Designing a nanobody against a DUF3024 domain-containing protein

Our target is a DUF3024 domain-containing protein from Micromonosporaceae, and the sequence we use may be just one domain of it. The site spans strands, loops and helices, and mixes aromatic and aliphatic side chains with acidic ones.

Here is the target: MADTLHRTTRVRVFDRAGPGTPTQKRRTRRPALADERAPEALIHLREALAPRPDTQVMDWMEWPVLWLELLGPDDARSTTPGLLHCGWLRWGSDGDLELRNPTAIVQWLTRWAPAATAAIAE

And here is the starting nanobody: QVQLQESGGGLVQPGGSLRLSCAASGSDFSRLHFGWYRQDPGKGRELVALIARSGNIAYAGSVKGRFTISRDNAKNTVYLEMSSLKPEDTAVYYCNAFRWSLYIPRTDFWGQGTQVTVSS

Computed backbone of the complex, before any changes:
Amino acid sequence: MADTLHRTTRVRVFDRAGPGTPTQKRRTRRPALADERAPEALIHLREALAPRPDTQVMDWMEWPVLWLELLGPDDARSTTPGLLHCGWLRWGSDGDLELRNPTAIVQWLTRWAPAATAAIAE
Amino acid sequence: QVQLQESGGGLVQPGGSLRLSCAASGSDFSRLHFGWYRQDPGKGRELVALIARSGNIAYAGSVKGRFTISRDNAKNTVYLEMSSLKPEDTAVYYCNAFRWSLYIPRTDFWGQGTQVTVSS
Repeated sequence: MADTLHRTTRVRVFDRAGPGTPTQKRRTRRPALADERAPEALIHLREALAPRPDTQVMDWMEWPVLWLELLGPDDARSTTPGLLHCGWLRWGSDGDLELRNPTAIVQWLTRWAPAATAAIAE
Repeated sequence: QVQLQESGGGLVQPGGSLRLSCAASGSDFSRLHFGWYRQDPGKGRELVALIARSGNIAYAGSVKGRFTISRDNAKNTVYLEMSSLKPEDTAVYYCNAFRWSLYIPRTDFWGQGTQVTVSS
């Protein structure tokens, strides 16, 4: 997780439906709610997605409210953690991890992805 | 201020069942998220189960399939139904309530705990 965040050069934010797959008769992907490459945004994102050092792994029975597609150089590496309720992050098959500072991800979304803030109303 | 009172703990044999209750008073039960934690003497607290205000639920792997968390907003009560109990489930169980939103930093409230003992 930490290594992936340090190598991230672009983040795209999607609602619950995610980025989608282009292969129907319409060849367009679903639009991102935000698409950020700014170094300041990426630095703050790394802090906002940091798990608690003592986080337990939990298994939330629900679908994430947002997806954060993390891309490395050349947009080649795609890792897409899901933001859950109450400041938890679904990190692939590794399970659900509690964020160290859930206010930080709310602040990050407010500043860099304001269109996504409606999804985290809870 | 939110006040929490746990009940339903006790002594049971391995394989047995218990239902814990957490009665909440104060204000605004429907806006609270709840969790159950447990603690052995001399150890840190372990998160067991969570239920969001929306009804979304999470479990620790050690209890998934054996424990069920639920809430009844009409009765201002959260439940933990425990089945297939093992000696390692022995602990003091604490109800936790918290607020969290876009504009409100997390604030936690705790009950005083109820003892669960699983022993032959």

Numbering runs sequentially along each chain and follows no antibody scheme. Every structure, and every gain, loss or unchanged result, is computed rather than measured.

At the start, the nanobody's CDR2 loop lies along the target from Met58 to Glu62, while its CDR3 reaches target Cys86, Pro102 and Val106. Each variant carries a mutation in the nanobody and is compared with the baseline, the best design so far.

1. We begin with A58F, in CDR2, and the modelled interaction gets much weaker. The nanobody's Ala58 rests its methyl group against target Met58 and Trp60. With phenylalanine there, the calculation finds no reliable placement for the nanobody, perhaps because the ring has no room.

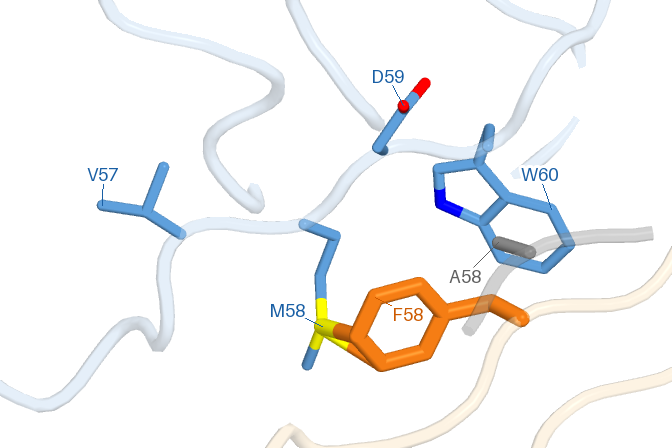
A58F is shown with the old side chain in gray, the new one in orange, and target Met58, Asp59 and Trp60 in blue. Only one of the repeated predictions is pictured each time, with dashes for its possible hydrogen bonds; the text follows the consensus of the predictions, so the two can differ.

2. Next comes A58L, which scores below the baseline. Leucine keeps alanine's contact with target Trp60 but trades Met58 for Glu62 and Trp88. The nanobody shifts, and its Ile57 loses a backbone hydrogen bond to target Met61. The larger side chain seems to fit only by displacing CDR2.

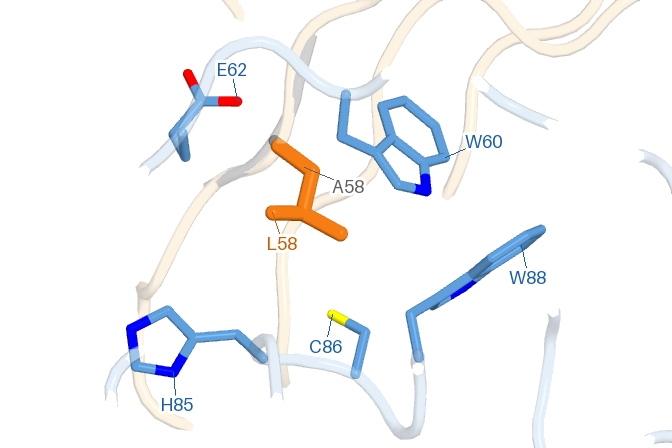
A58L appears with target Trp60, Glu62 and Trp88, the old binder overlaid on the new pose.

3. With A58I, the predicted effect is strongly negative. Alanine's fit against target Met58 and Trp60 gives way to a complex too uncertain to interpret. Isoleucine branches right next to the backbone, which may be hard to accommodate here.

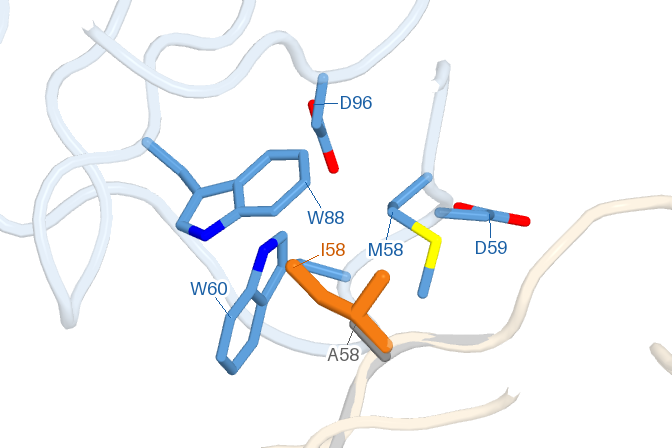
A58I is overlaid on the earlier design's pose, beside target Met58, Trp60 and Trp88.

4. One position earlier in CDR2, I57L scores about level with the baseline. Leucine loses isoleucine's packing against target Met61, but the hydrogen bond between their backbones survives, and nanobody Asn56 gains one to target Glu62. We keep isoleucine.

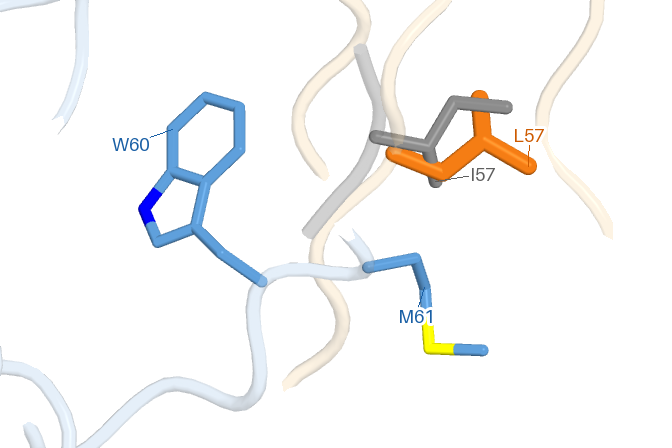
I57L is shown beside target Trp60 and Met61.

5. The mutation A58G is heavily disfavored by the calculation, and no dependable pose emerges. Glycine removes the methyl group that touches target Met58 and Trp60, and it loosens the backbone. Crowding cannot explain this result, so the methyl group itself probably matters.

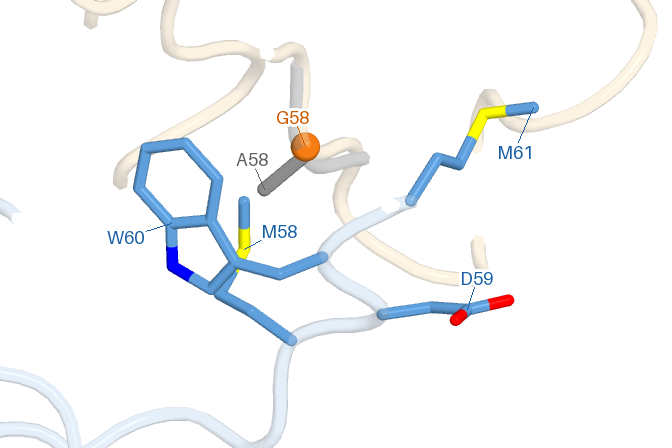
A58G is drawn with the target stretch from Met58 to Met61.

6. The A58V variant scores far below the baseline. Valine adds just two carbons where alanine meets target Met58 and Trp60, yet the nanobody can no longer be placed with confidence. That suggests very little spare room.

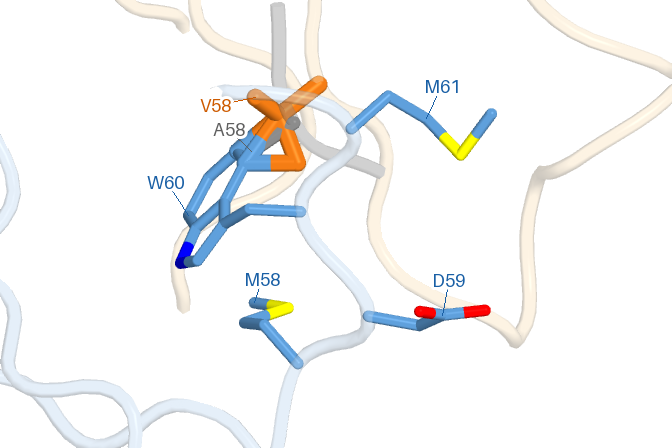
Target Met58, Asp59, Trp60 and Met61 accompany this view of A58V.

7. For A58H, the modelled interaction gets far weaker. A polar ring replaces the methyl group facing target Met58 and Trp60, and the pose is again uncertain. Taken together, these variants point to a space sized for alanine.

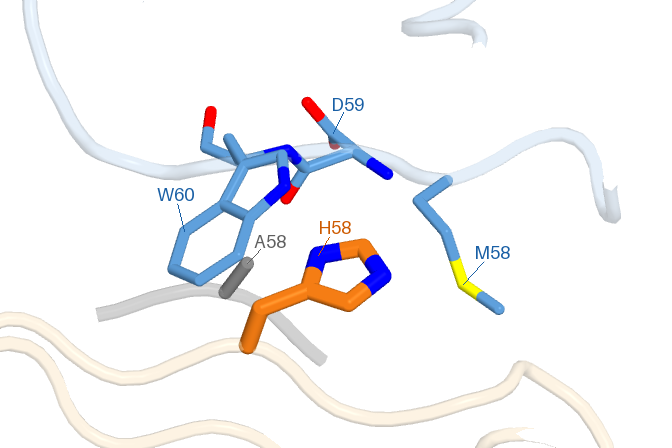
A58H is seen with target Met58, Asp59 and Trp60.

8. Now take A52R, also in CDR2: the predicted effect is positive. Alanine only grazes target Trp60, His85 and Cys86. Arginine packs against them, forms a salt bridge with target Glu62 and hydrogen-bonds to the backbone of His85. Its reach and charge apparently outweigh some lost packing elsewhere, including that of nanobody His33 on target Cys86. Arg52 enters the baseline.

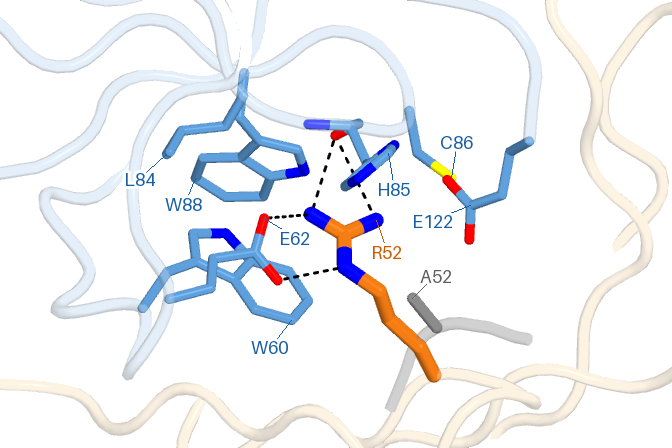
A52R is shown among target Trp60, Glu62, His85 and Cys86.

9. On this new baseline, I57L leaves the modelled interaction essentially unchanged. Once more the side chain loses contact with target Met61 while the backbone hydrogen bond holds, so isoleucine's packing seems to contribute little.

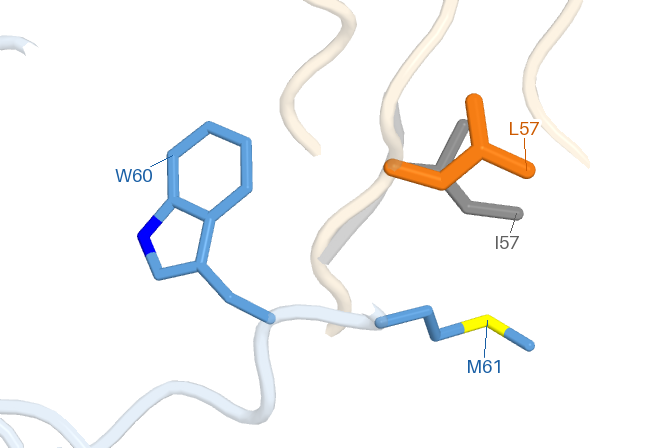
Target Trp60 and Met61 are drawn next to I57L.

10. The predicted effect of I57T is roughly neutral. Threonine is smaller and more polar than isoleucine, and it too gives up packing on target Met61 while keeping the backbone hydrogen bond, which needs no particular side chain. The baseline stays as it is.

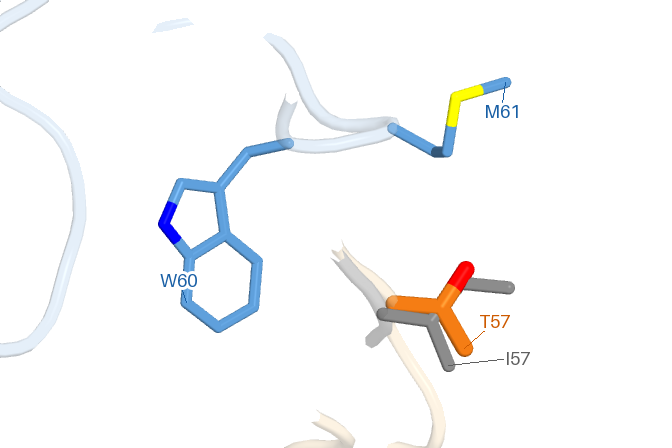
I57T appears alongside target Trp60 and Met61.

11. With I57P, the modelled interaction gets stronger. Like isoleucine, proline packs against target Met61 and hydrogen-bonds to its backbone, which proline can do through its carbonyl oxygen. Farther away, nanobody Trp100 gains a hydrogen bond to the backbone of target Cys86. Since the local contacts are unchanged, one possibility is that the ring holds CDR2 in a suitable shape. We carry Pro57 forward.

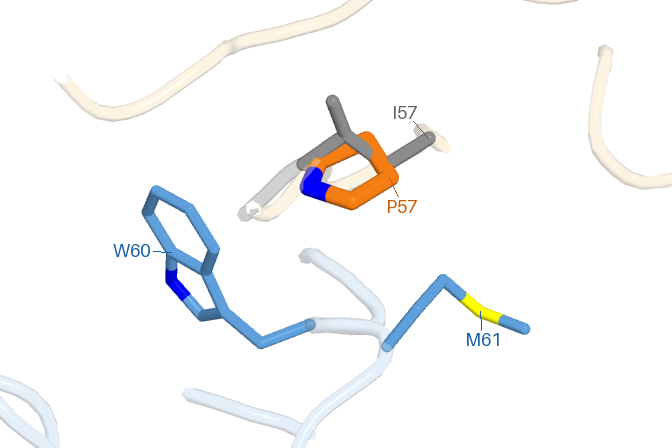
I57P is pictured with target Trp60 and Met61.

12. Moving to CDR3, W100Y scores about the same as the baseline. Tyrosine preserves tryptophan's packing against target Cys86 and Pro102 but drops the hydrogen bond to the Cys86 backbone. An aromatic face may matter more here than that bond. Trp100 stays.

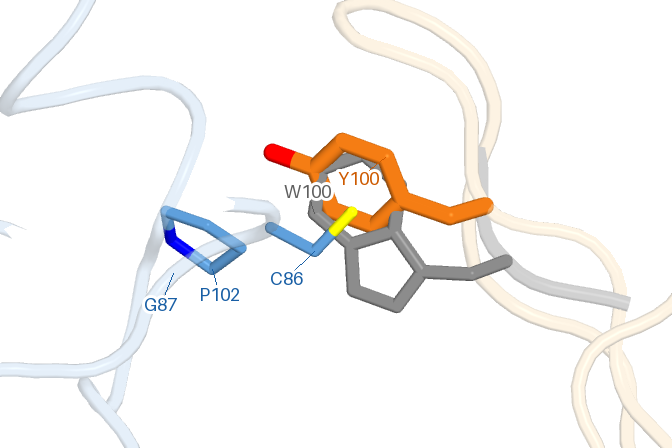
W100Y is shown with target Cys86, Gly87 and Pro102.

13. Back in CDR2, R52P is strongly disfavored by the calculation. Proline retains only the contact with target Trp60, losing arginine's salt bridge to Glu62 and its packing and hydrogen bond at His85. Nanobody Leu50 also loses contact with target Met58 and Trp88. New packing elsewhere apparently cannot compensate, and we keep Arg52.

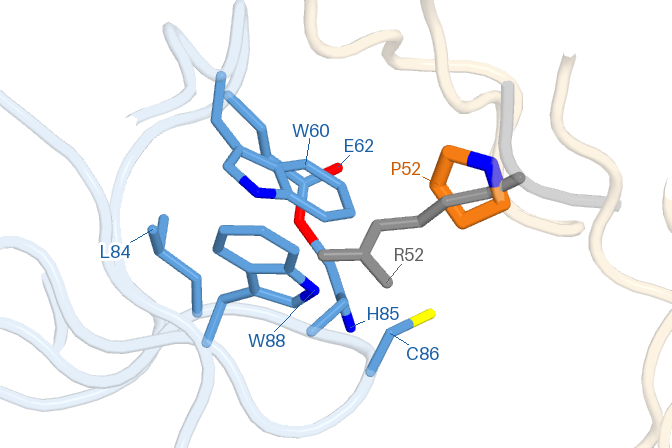
R52P is drawn among target Trp60, Glu62, His85 and Trp88.

14. The CDR3 mutation L102F scores above the baseline. Leucine touches target Val106 and makes a backbone hydrogen bond to target Thr103. Phenylalanine gives up that bond but spreads across target Val65, Leu83, His85, Val106 and Ile120. A broad, nonpolar ring suits this mostly hydrophobic patch, which probably explains the gain. Phe102 joins the baseline.

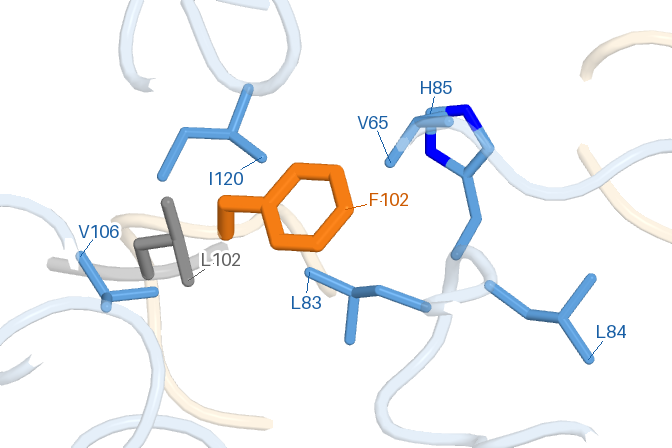
L102F appears with target Val65, Leu83, His85, Val106 and Ile120, the old binder overlaid on the new pose.

15. At the same position, F102G has a negative predicted effect. Without a side chain, the residue leaves the hydrophobic patch uncovered and merely brushes target Thr103 and Val106. This supports the idea that the ring's packing is useful, and Phe102 remains.

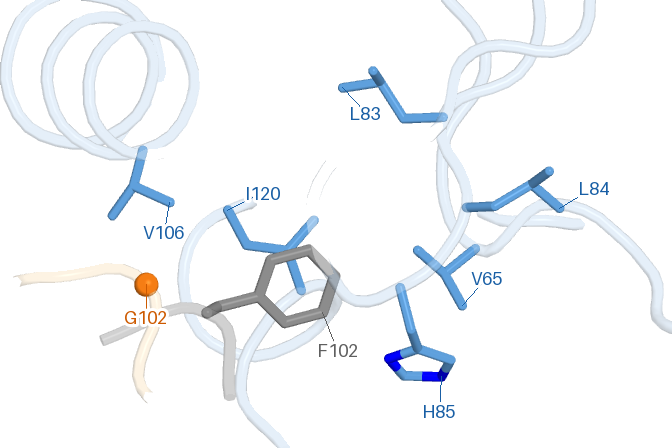
F102G is seen with target Val65, Leu83, His85, Val106 and Ile120.

16. In CDR2, N56K makes no appreciable difference to the modelled interaction. Both asparagine and lysine lie against target Glu62. You might expect the added positive charge to form a salt bridge, but none appears, perhaps because nanobody Arg52 already pairs with that glutamate. We retain Asn56.

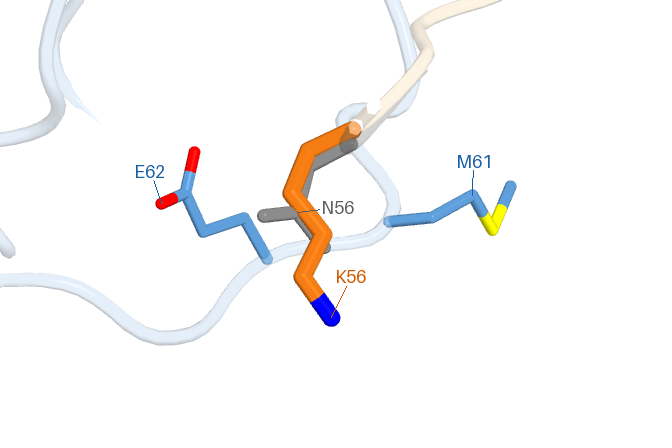
N56K is shown beside target Met61 and Glu62.

17. With L50A, also in CDR2, the variant scores far below the baseline. Leucine spans target Trp60 and Trp88, whereas alanine reaches only Trp60, and nanobody Arg52 rearranges its contacts too. The likely cost is a gap against these large hydrophobic rings, so leucine stays.

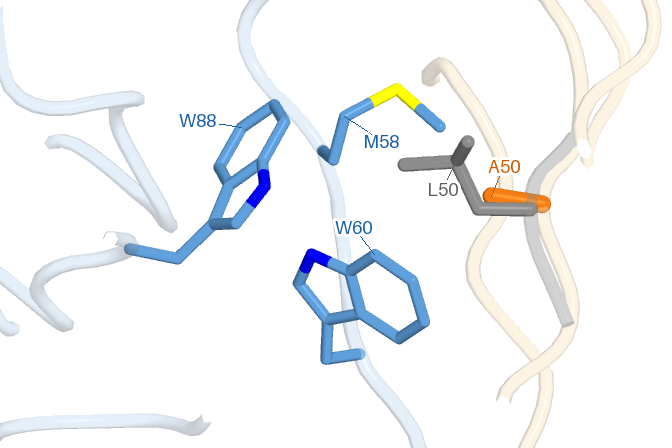
L50A is pictured with target Met58, Trp60 and Trp88.

18. For P57Y, the predicted effect is sharply negative. Tyrosine keeps both the packing and the backbone hydrogen bond with target Met61, although nanobody Arg52 loses its hydrogen bond to target His85. The contacts do not explain so large a drop. Added bulk combined with the loss of proline's rigidity may contribute.

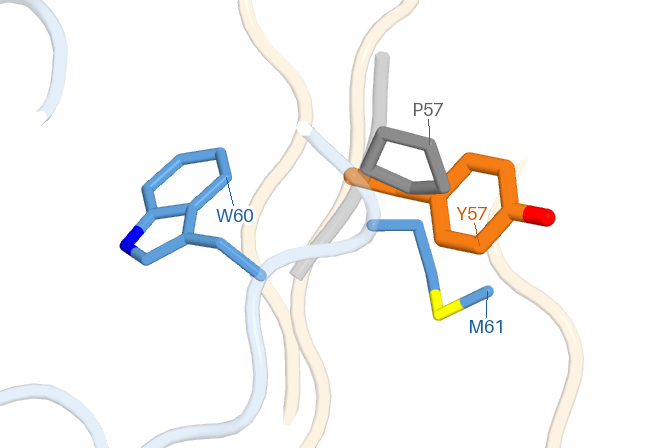
P57Y is drawn next to target Trp60 and Met61.

The best design overall combines A52R, I57P and L102F. It scores far above the starting nanobody, and its interface is predicted with confidence.

Here is its sequence: QVQLQESGGGLVQPGGSLRLSCAASGSDFSRLHFGWYRQDPGKGRELVALIRRSGNPAYAGSVKGRFTISRDNAKNTVYLEMSSLKPEDTAVYYCNAFRWSFYIPRTDFWGQGTQVTVSS

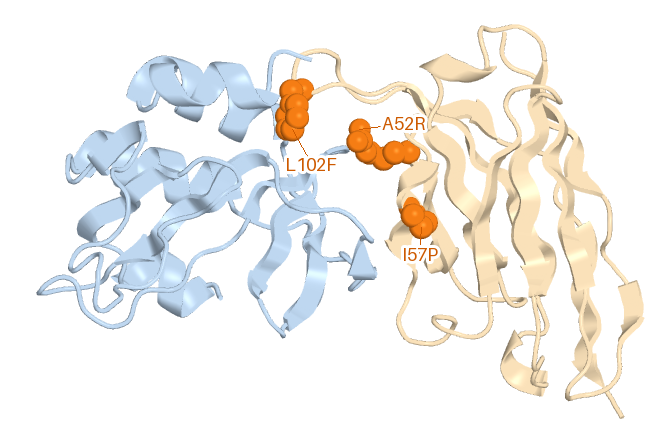
The whole final complex shows the target in pale blue and the nanobody in pale orange, with side chains that differ from the start as orange spheres.

So what does this target want from a binder? In CDR2, the predictions favor a hydrophobic leucine at position 50 against target Trp60 and Trp88, and a long, positively charged arginine at 52 reaching target Glu62 and His85. They also favor proline at 57, where the two backbones meet, and alanine at 58. In CDR3, they favor phenylalanine at 102 to cover the hydrophobic patch around target Val106. Position 100 accepts either tryptophan or tyrosine, and position 56 either asparagine or lysine.

The modelled interface also includes nanobody Leu47 against target Met58 and Trp88, and salt bridges from nanobody Lys64 and Arg106 to target Asp59 and Glu98, respectively, though no variant tests their value.

The predictions argue against trimming position 50 to alanine or 102 to glycine, and against proline at 52 or tyrosine at 57. Most consistently, they favor leaving Ala58 alone, since every replacement tried there, larger or smaller, weakens the modelled interaction.